# Mutating a minibinder against a putative pre-16S rRNA nuclease

Our target was a putative pre-16S rRNA nuclease from the candidate phyla of bacteria.

Target sequence: MRIMAIDYGKKRVGIAISDSLCVISQPLLTLKAKSQKDLIARLKCIIEENNVGFVIVGNPLSHKGELTEMSQEIHRFLKKFRTSIDIKVKLWDERFTSRYALKIMKDIGLKKQKDKIDQIAASIMLDEYLKSQPARTI

Starting binder: SRRKVELVRKALERFPGRDVDDVPEVIEVVENYSDEEVLAYLRRRFGGELSERRLRIMLFIMRFILEQ

Every structure and binding outcome you will meet here was predicted by computer, and none was measured.

## Arg14→Asp and Arg56→Asn

Provided Arg14→Asp and Arg56→Asn were both present, the binder's hold was predicted to loosen. In the starting design, Arg14 on helix 1 lay against the target's Ile104 and formed a salt bridge with its Asp107, while Arg56 on helix 4 rested on the target's Lys131. The mutant could not be placed reliably. An aspartate facing Asp107 could turn attraction into repulsion, though we cannot separate the two mutations.

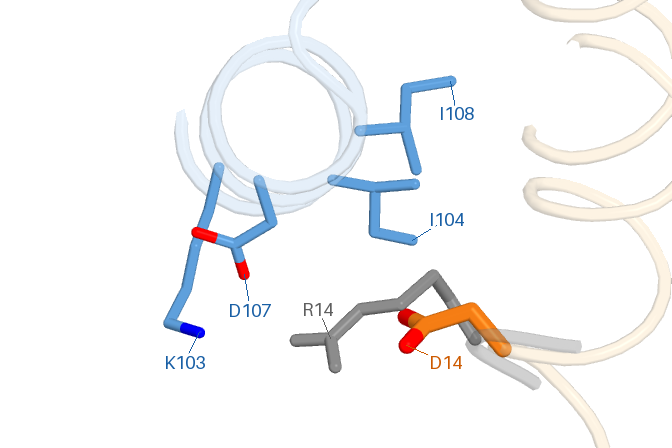
Arg14→Asp laid onto the earlier pose, with the old side chain gray, the new one orange, and target residues Lys103, Ile104, Asp107 and Ile108 blue. In every panel, a dashed line is a polar contact in that particular model; a bond that most other predictions lack is treated as absent in the text.

## Arg53→Leu and Arg54→Thr

Predicted binding for the Arg53→Leu, Arg54→Thr mutant seemed weaker than for the running best, still the starting design. These helix 4 arginines had leaned on the target's Phe96 and Tyr100, respectively, and without them no dependable complex emerged. Arginine can lay its long chain and flat, charged tip along an aromatic ring, which shorter side chains may have failed to imitate.

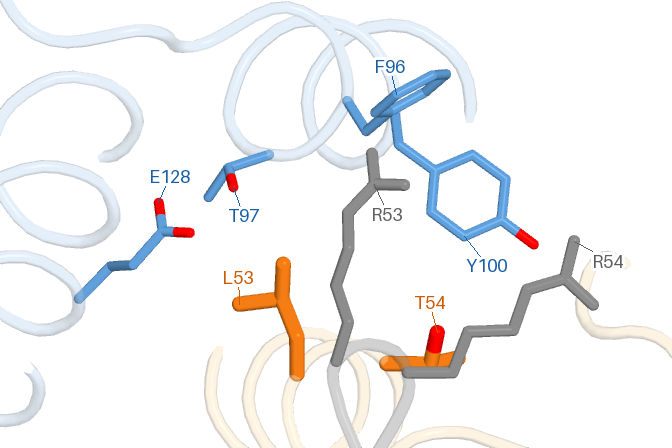
Arg53→Leu and Arg54→Thr with the target's Phe96, Thr97, Tyr100 and Glu128.

## Leu7→Lys and Arg54→Val

With Leu7→Lys and Arg54→Val on the binder, computed affinity decreased relative to the running best. Leu7, on helix 1, had grazed the target's Ile108 and Leu110, and the mutant's position on the target was uncertain. Putting a charge beside those greasy residues could have been costly, as could giving up Arg54's contact with the target's Tyr100.

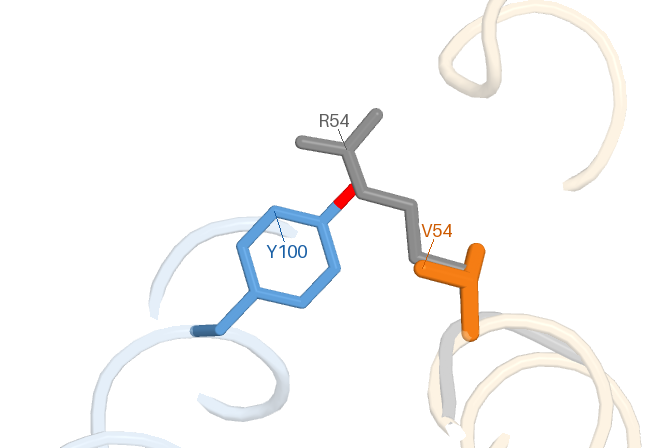
Arg54→Val laid onto the earlier pose, beside the target's Tyr100.

## Lys10→Met

Per the model, Lys10→Met probably left affinity about the same. Both side chains rested on the target's Ile108 from helix 1, and the binder's Ile57 picked up a contact with the target's Ile124. I would infer that the lysine's hydrocarbon stem was doing the work, and methionine offered an equivalent. We kept the starting design.

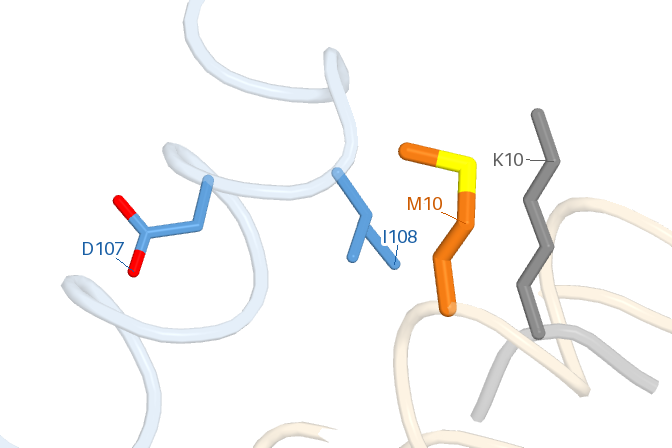
Lys10→Met with the target's Asp107 and Ile108.

## Phe60→Trp

When we made Phe60→Trp, predicted binding stayed put. The larger ring on helix 4 met the target's Ile124, just as phenylalanine had. Elsewhere, the binder's Phe64 reached the target's Gln113, and its Arg56 came near the like charge of the target's Lys131. There was apparently room for extra bulk but no reward, and the mutation was not retained.

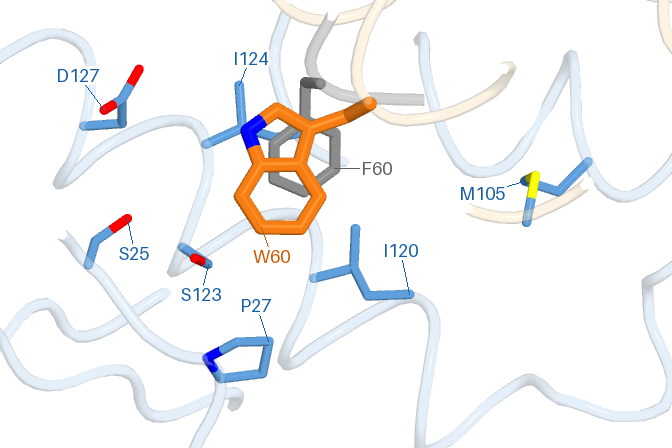
Phe60→Trp among target residues including Pro27, Ile120, Ser123, Ile124 and Asp127.

## Leu59→Phe

The model's output for Leu59→Phe was greatly improved binding. Yet neither residue at this helix 4 position touched the target consistently. The changes lay elsewhere: the binder's Leu7 settled on the target's Leu110 and its Ile57 on Ile124, while its Arg14, Ile57 and Phe64 lost their packing with the target's Asp107, Thr97 and Met105, respectively.

Those exchanges do not explain so large a gain. Perhaps the ring steadied the binder's own helices. This mutant became the running best, and we carried Phe59 forward.

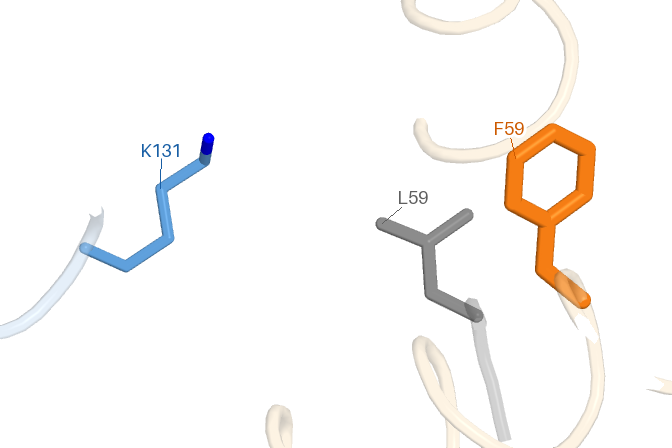
Leu59→Phe with the target's Lys131.

## Arg63→Leu

Once Arg63→Leu was present, the binder's hold was expected to loosen sharply. Arg63, on helix 4, had made no lasting contact with the target, but the mutant had no trustworthy bound arrangement. The contacts leave this unexplained. The position may need a positive charge, or simply a long, polar side chain.

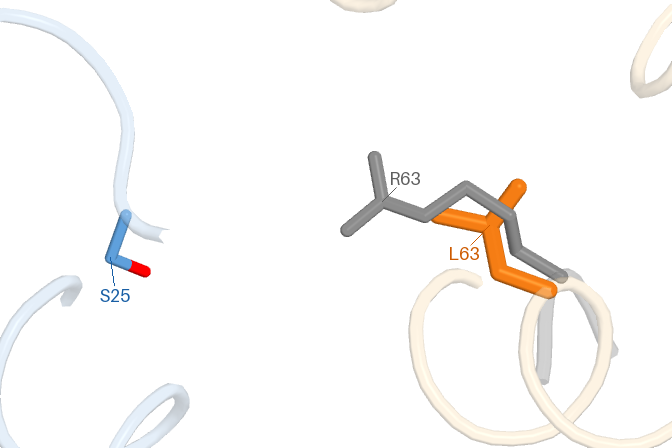
Arg63→Leu with the target's Ser25.

## Phe60→Met

Modelled binding strength for the Phe60→Met mutant seemed level with the running best. Phenylalanine now lay against the target's Ile124 and Asp127; methionine kept both and also reached its Ser123. So a flexible hydrophobic chain could apparently stand in for the ring. With nothing gained, Phe60 stayed.

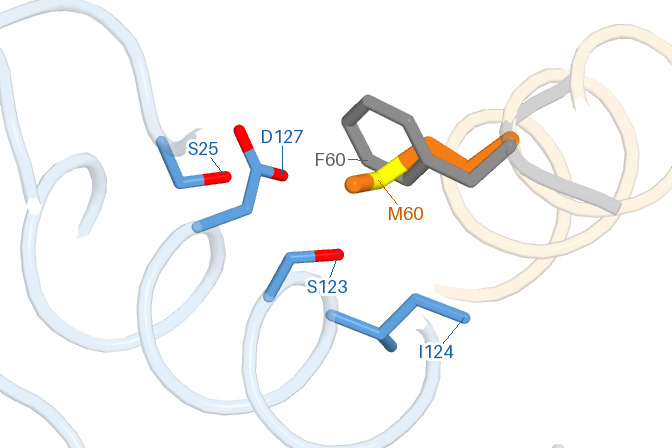
Phe60→Met with the target's Ser25, Ser123, Ile124 and Asp127.

## Arg54→Phe

With Arg54→Phe on the binder, predicted affinity fell far below the running best. Arginine had only brushed the target's Tyr100, whereas phenylalanine packed against it. The binder's Arg14 also gained a backbone-mediated hydrogen bond with that tyrosine, and its Arg14 and Arg56 gained packing with the target's Asp107 and Asp127, respectively.

But notice what went missing: binder Leu7 left the target's Leu110, and binder Ile57 left its Ile124, both contacts that had arrived with Phe59. Since threonine and valine here had also been part of weaker mutants, I suspect that losing arginine mattered more than adding a ring.

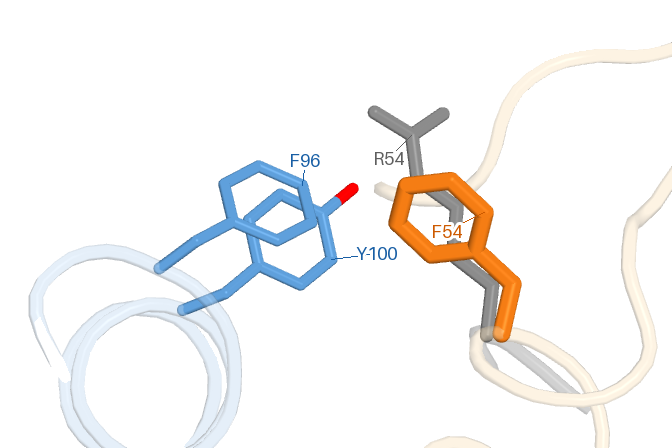
Arg54→Phe with the target's Phe96 and Tyr100.

## Glu67→Ser

According to the model, Glu67→Ser probably did not alter affinity much. Neither side chain, near the end of helix 4, engaged the target in a sustained way. The negative charge looked dispensable, but removing it bought nothing, and the running best stood.

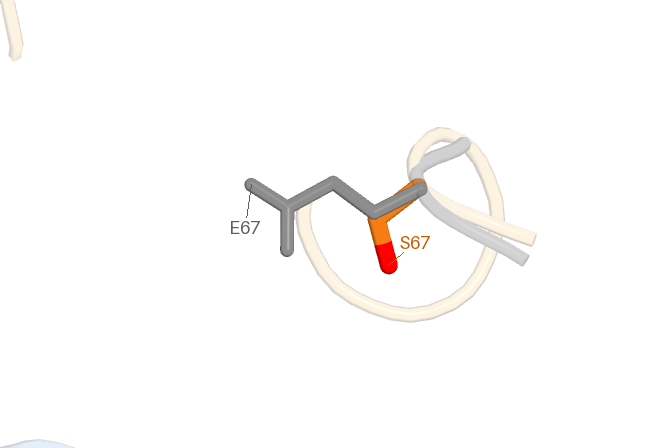
Glu67→Ser, with no target residue close enough to be drawn.

## Arg53→Phe and Arg54→Trp

When we combined Arg53→Phe and Arg54→Trp, computed binding went down steeply. In the running best, Arg53 both lay on the target's Phe96 and formed a salt bridge with its Glu128, and Arg54 skimmed its Tyr100. The mutant found no convincing way to sit. Aromatic rings might look suited to this aromatic patch, but they cannot supply a salt bridge. Still, changing Arg54 alone had already been very costly, so we cannot assign the loss to position 53.

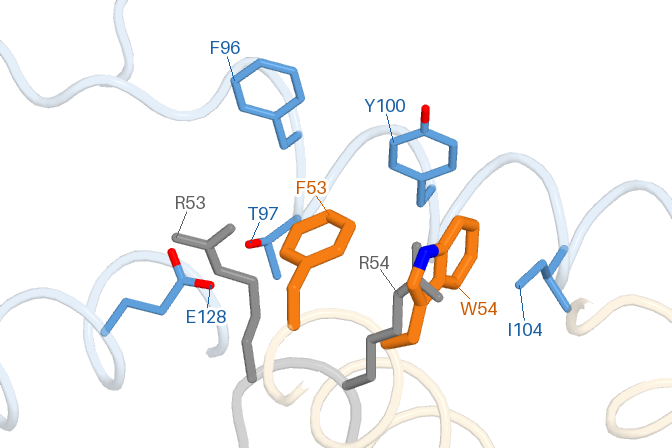
Arg53→Phe and Arg54→Trp with the target's Phe96, Thr97, Tyr100, Ile104 and Glu128.

## Arg63→Lys

For Arg63→Lys, the model returned essentially unaltered binding. Like arginine, lysine had no persistent partner on the target. Set this beside leucine, though: the long, positive replacement was tolerated and the hydrophobic one was not. That suggested charge or polarity mattered here, more than arginine's particular tip. We kept Arg63.

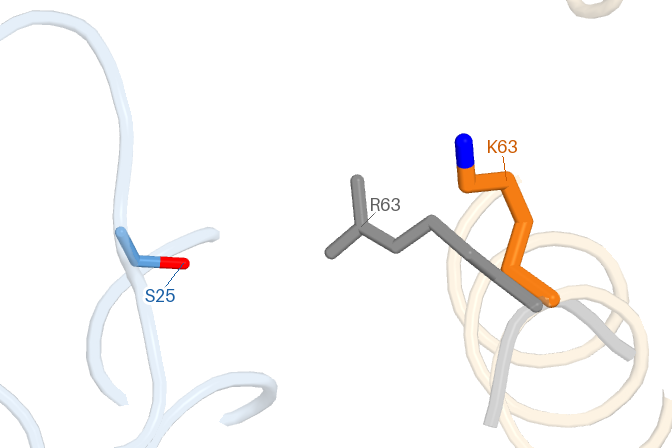
Arg63→Lys with the target's Ser25.

## Arg53→Asp and Arg54→Val

Provided the binder carried Arg53→Asp and Arg54→Val, its predicted hold loosened greatly. The model could not settle on a complex. Aspartate would put a negative charge where Arg53 had paired with the target's Glu128, and would offer little to its Phe96. That repulsion is plausible, but Arg54 was removed too, so the cause remained open.

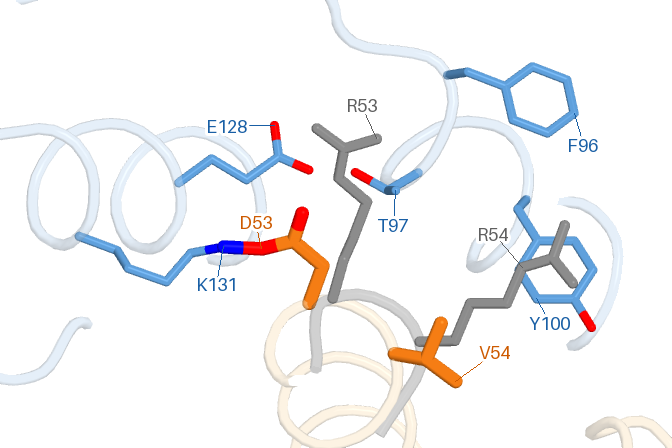
Arg53→Asp and Arg54→Val with the target's Phe96, Thr97, Tyr100, Glu128 and Lys131.

## Arg14→Lys and Ile57→Phe

Binding for the Arg14→Lys, Ile57→Phe mutant seemed, in the prediction, far weaker than for the running best. Arg14 had rested on the target's Ile104, and Ile57, on helix 4, had nestled among its Tyr100, Ala101 and Ile124. No reliable placement survived. Lysine preserved the charge, so I would first suspect the ring of crowding Ile57's niche, although neither mutation was tested alone.

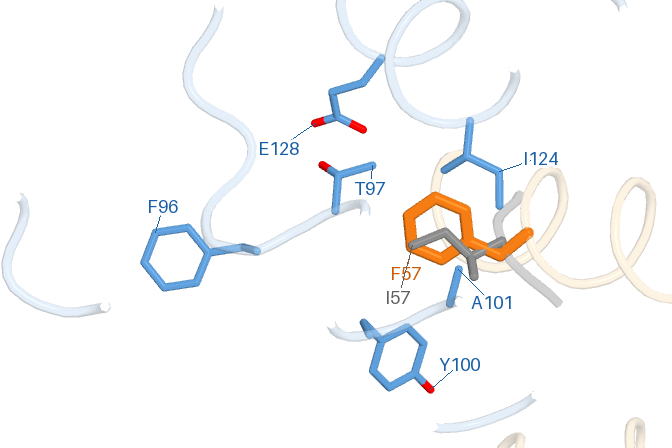
Ile57→Phe among target residues including Tyr100, Ala101 and Ile124.

## Phe60→Asn and Gln68→Ser

With Phe60→Asn and Gln68→Ser on the binder, modelled affinity decreased relative to the running best. Asn60 still touched the target's Ile124 and traded packing against its Asp127 for a hydrogen bond. At the binder's tail, Ser68 lost the hydrogen bond that glutamine had made to the target's Gln113. New packing by binder Arg53 on the target's Glu128, and by binder Phe64 on its Met105, evidently did not compensate. Either the reduced hydrophobic surface at position 60 or the shorter reach at 68 could have been responsible.

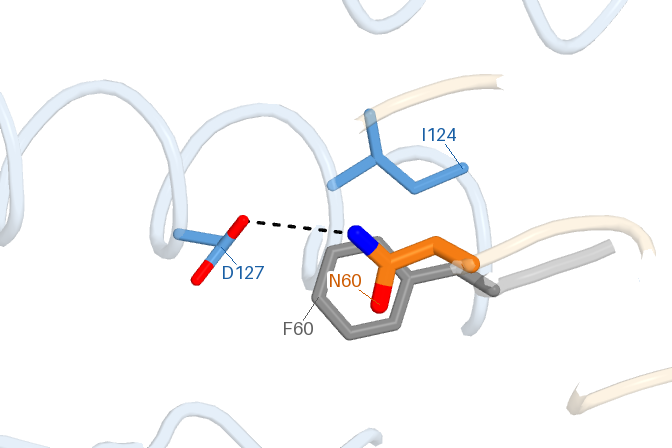
Phe60→Asn with the target's Ile124 and Asp127.

## Arg54→Phe and Phe64→Tyr

Per the model, Arg54→Phe together with Phe64→Tyr probably lowered affinity a great deal. Phe64, on helix 4, had sat among the target's Leu110, Lys116, Ile117 and Ile120, and the mutant's placement was unresolved. A hydroxyl may be unwelcome in such greasy surroundings. However, Arg54→Phe had caused a large drop by itself, so we learned little about tyrosine.

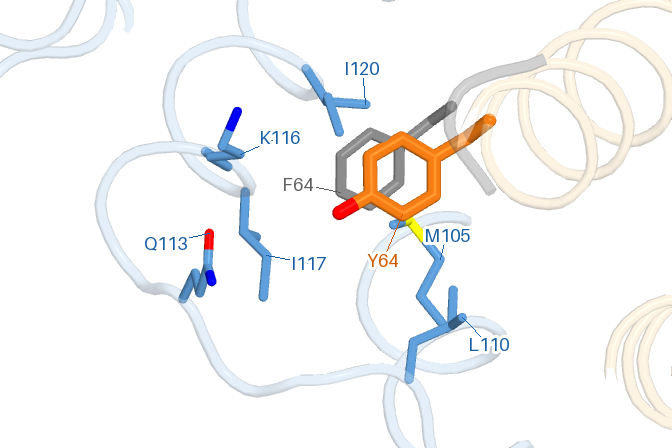
Phe64→Tyr with the target's Met105, Leu110, Gln113, Lys116, Ile117 and Ile120.

## Phe64→Ile

When we made Phe64→Ile alone, predicted binding went down sharply, and no credible complex was found. Being hydrophobic was apparently not enough. The shorter, branched isoleucine probably could not span the target's Leu110, Ile117, Ile120 and the stem of Lys116 as the flat ring had.

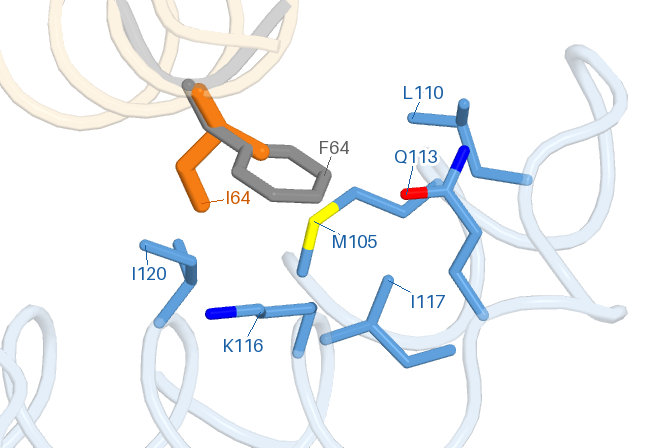
Phe64→Ile laid onto the earlier pose, among target residues including Leu110, Lys116, Ile117 and Ile120.

## Phe60→Ile and Ile65→Leu

The model's output for Phe60→Ile with Ile65→Leu was improved binding. The binder shifted on the target. Ile60 kept the contact with the target's Asp127 but exchanged Ile124 for Ile24 and Pro27. Further along helix 4, Ile65 had packed against the target's Leu110, whereas Leu65 only skimmed Ile108 and Leu110.

The shift brought in helix 3: the binder's Asp35 and Leu39 met the target's Ile24, and its Arg56 hydrogen-bonded to the backbone of the target's Val23. In return, binder Phe15, Arg53 and Ile57 let go of the target's Tyr100, Phe96 and Ala101, respectively. The newly engaged loop may explain the gain, but neither mutation can claim it alone. We carried both forward in the new running best.

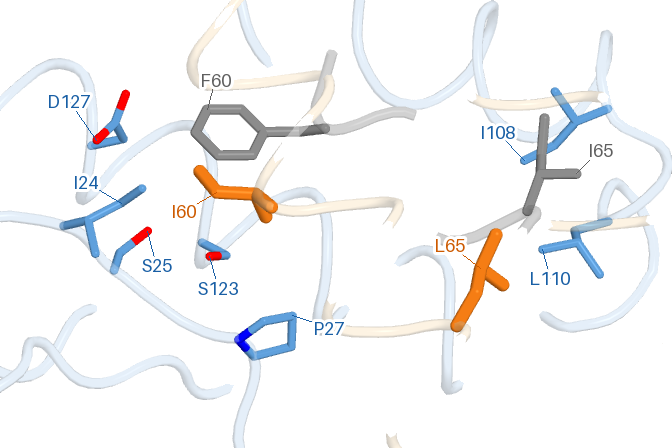
Phe60→Ile and Ile65→Leu with target residues including Ile24, Pro27, Ile108, Leu110 and Asp127.

## Ala11→Leu

Provided Ala11→Leu was present, the binder's hold was predicted to loosen. Alanine on helix 1 had fitted against the target's Ile108, while the larger leucine made only glancing contact with Ile104 and Ile108. The small side chain presumably let the helix lie close. We kept Ala11.

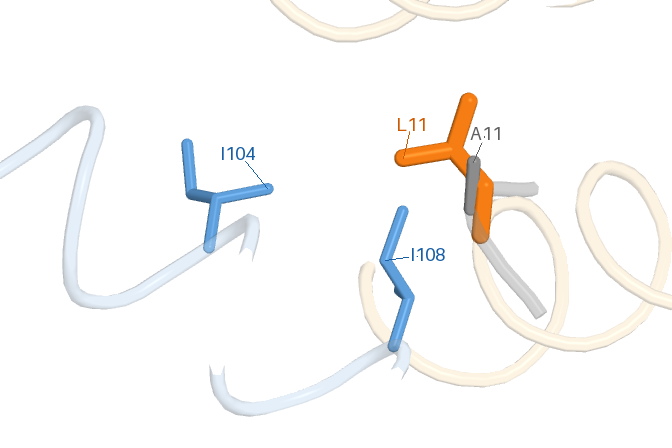
Ala11→Leu with the target's Ile104 and Ile108.

## The best design and what the predictions favored

The best design overall carried Leu59→Phe, Phe60→Ile and Ile65→Leu. It was predicted to bind far better than the starting design, with a confidently modelled interface.

Final binder: SRRKVELVRKALERFPGRDVDDVPEVIEVVENYSDEEVLAYLRRRFGGELSERRLRIMFIIMRFLLEQ

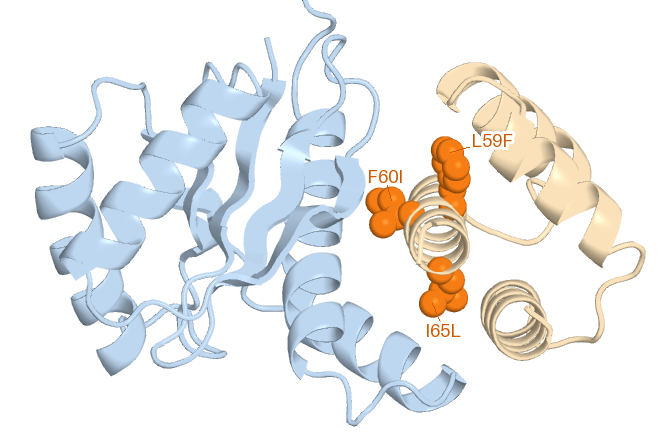
The whole final complex, with the target pale blue, the binder pale orange and the side chains that differ from the start as orange spheres.

So what did this target want? The predictions favored a hydrophobic centre supplied by helix 4. In the final model, binder Ile57 met the target's Tyr100 and Ile124, Ile61 met its Ile104 and Ile120, and Phe64, where the ring appeared important, met its Pro27, Lys116 and Ile120. Position 60 accepted varied hydrophobic shapes. Phe59 gave the largest predicted gain and, after the shift, joined Leu39 and Ile60 against the target's Ile24.

Helix 1 covered the target's Ile104, Ile108 and Leu110 using Leu7, Lys10, Ala11 and Phe15. Position 11 favored a small side chain, while lysine and methionine served equally at position 10.

Around this centre, the predictions favored long, positive side chains. Binder Arg14, Arg53 and Arg56 formed salt bridges with the target's Asp107, Glu128 and Asp127, respectively, although none was mutated alone. Binder Arg63 ended up hydrogen-bonded to the backbone of the target's Ser25, and lysine had been tolerated there before the shift.

On this computed evidence, avoid replacing Arg54, making position 63 hydrophobic, shrinking Phe64 or enlarging Ala11. Be wary, too, of acids facing the target's acids and of a ring at position 57, though those warnings came only from paired mutations. And look beyond direct contacts, because positions 54, 59 and 63 each changed predicted binding greatly while they had little or no contact with the target.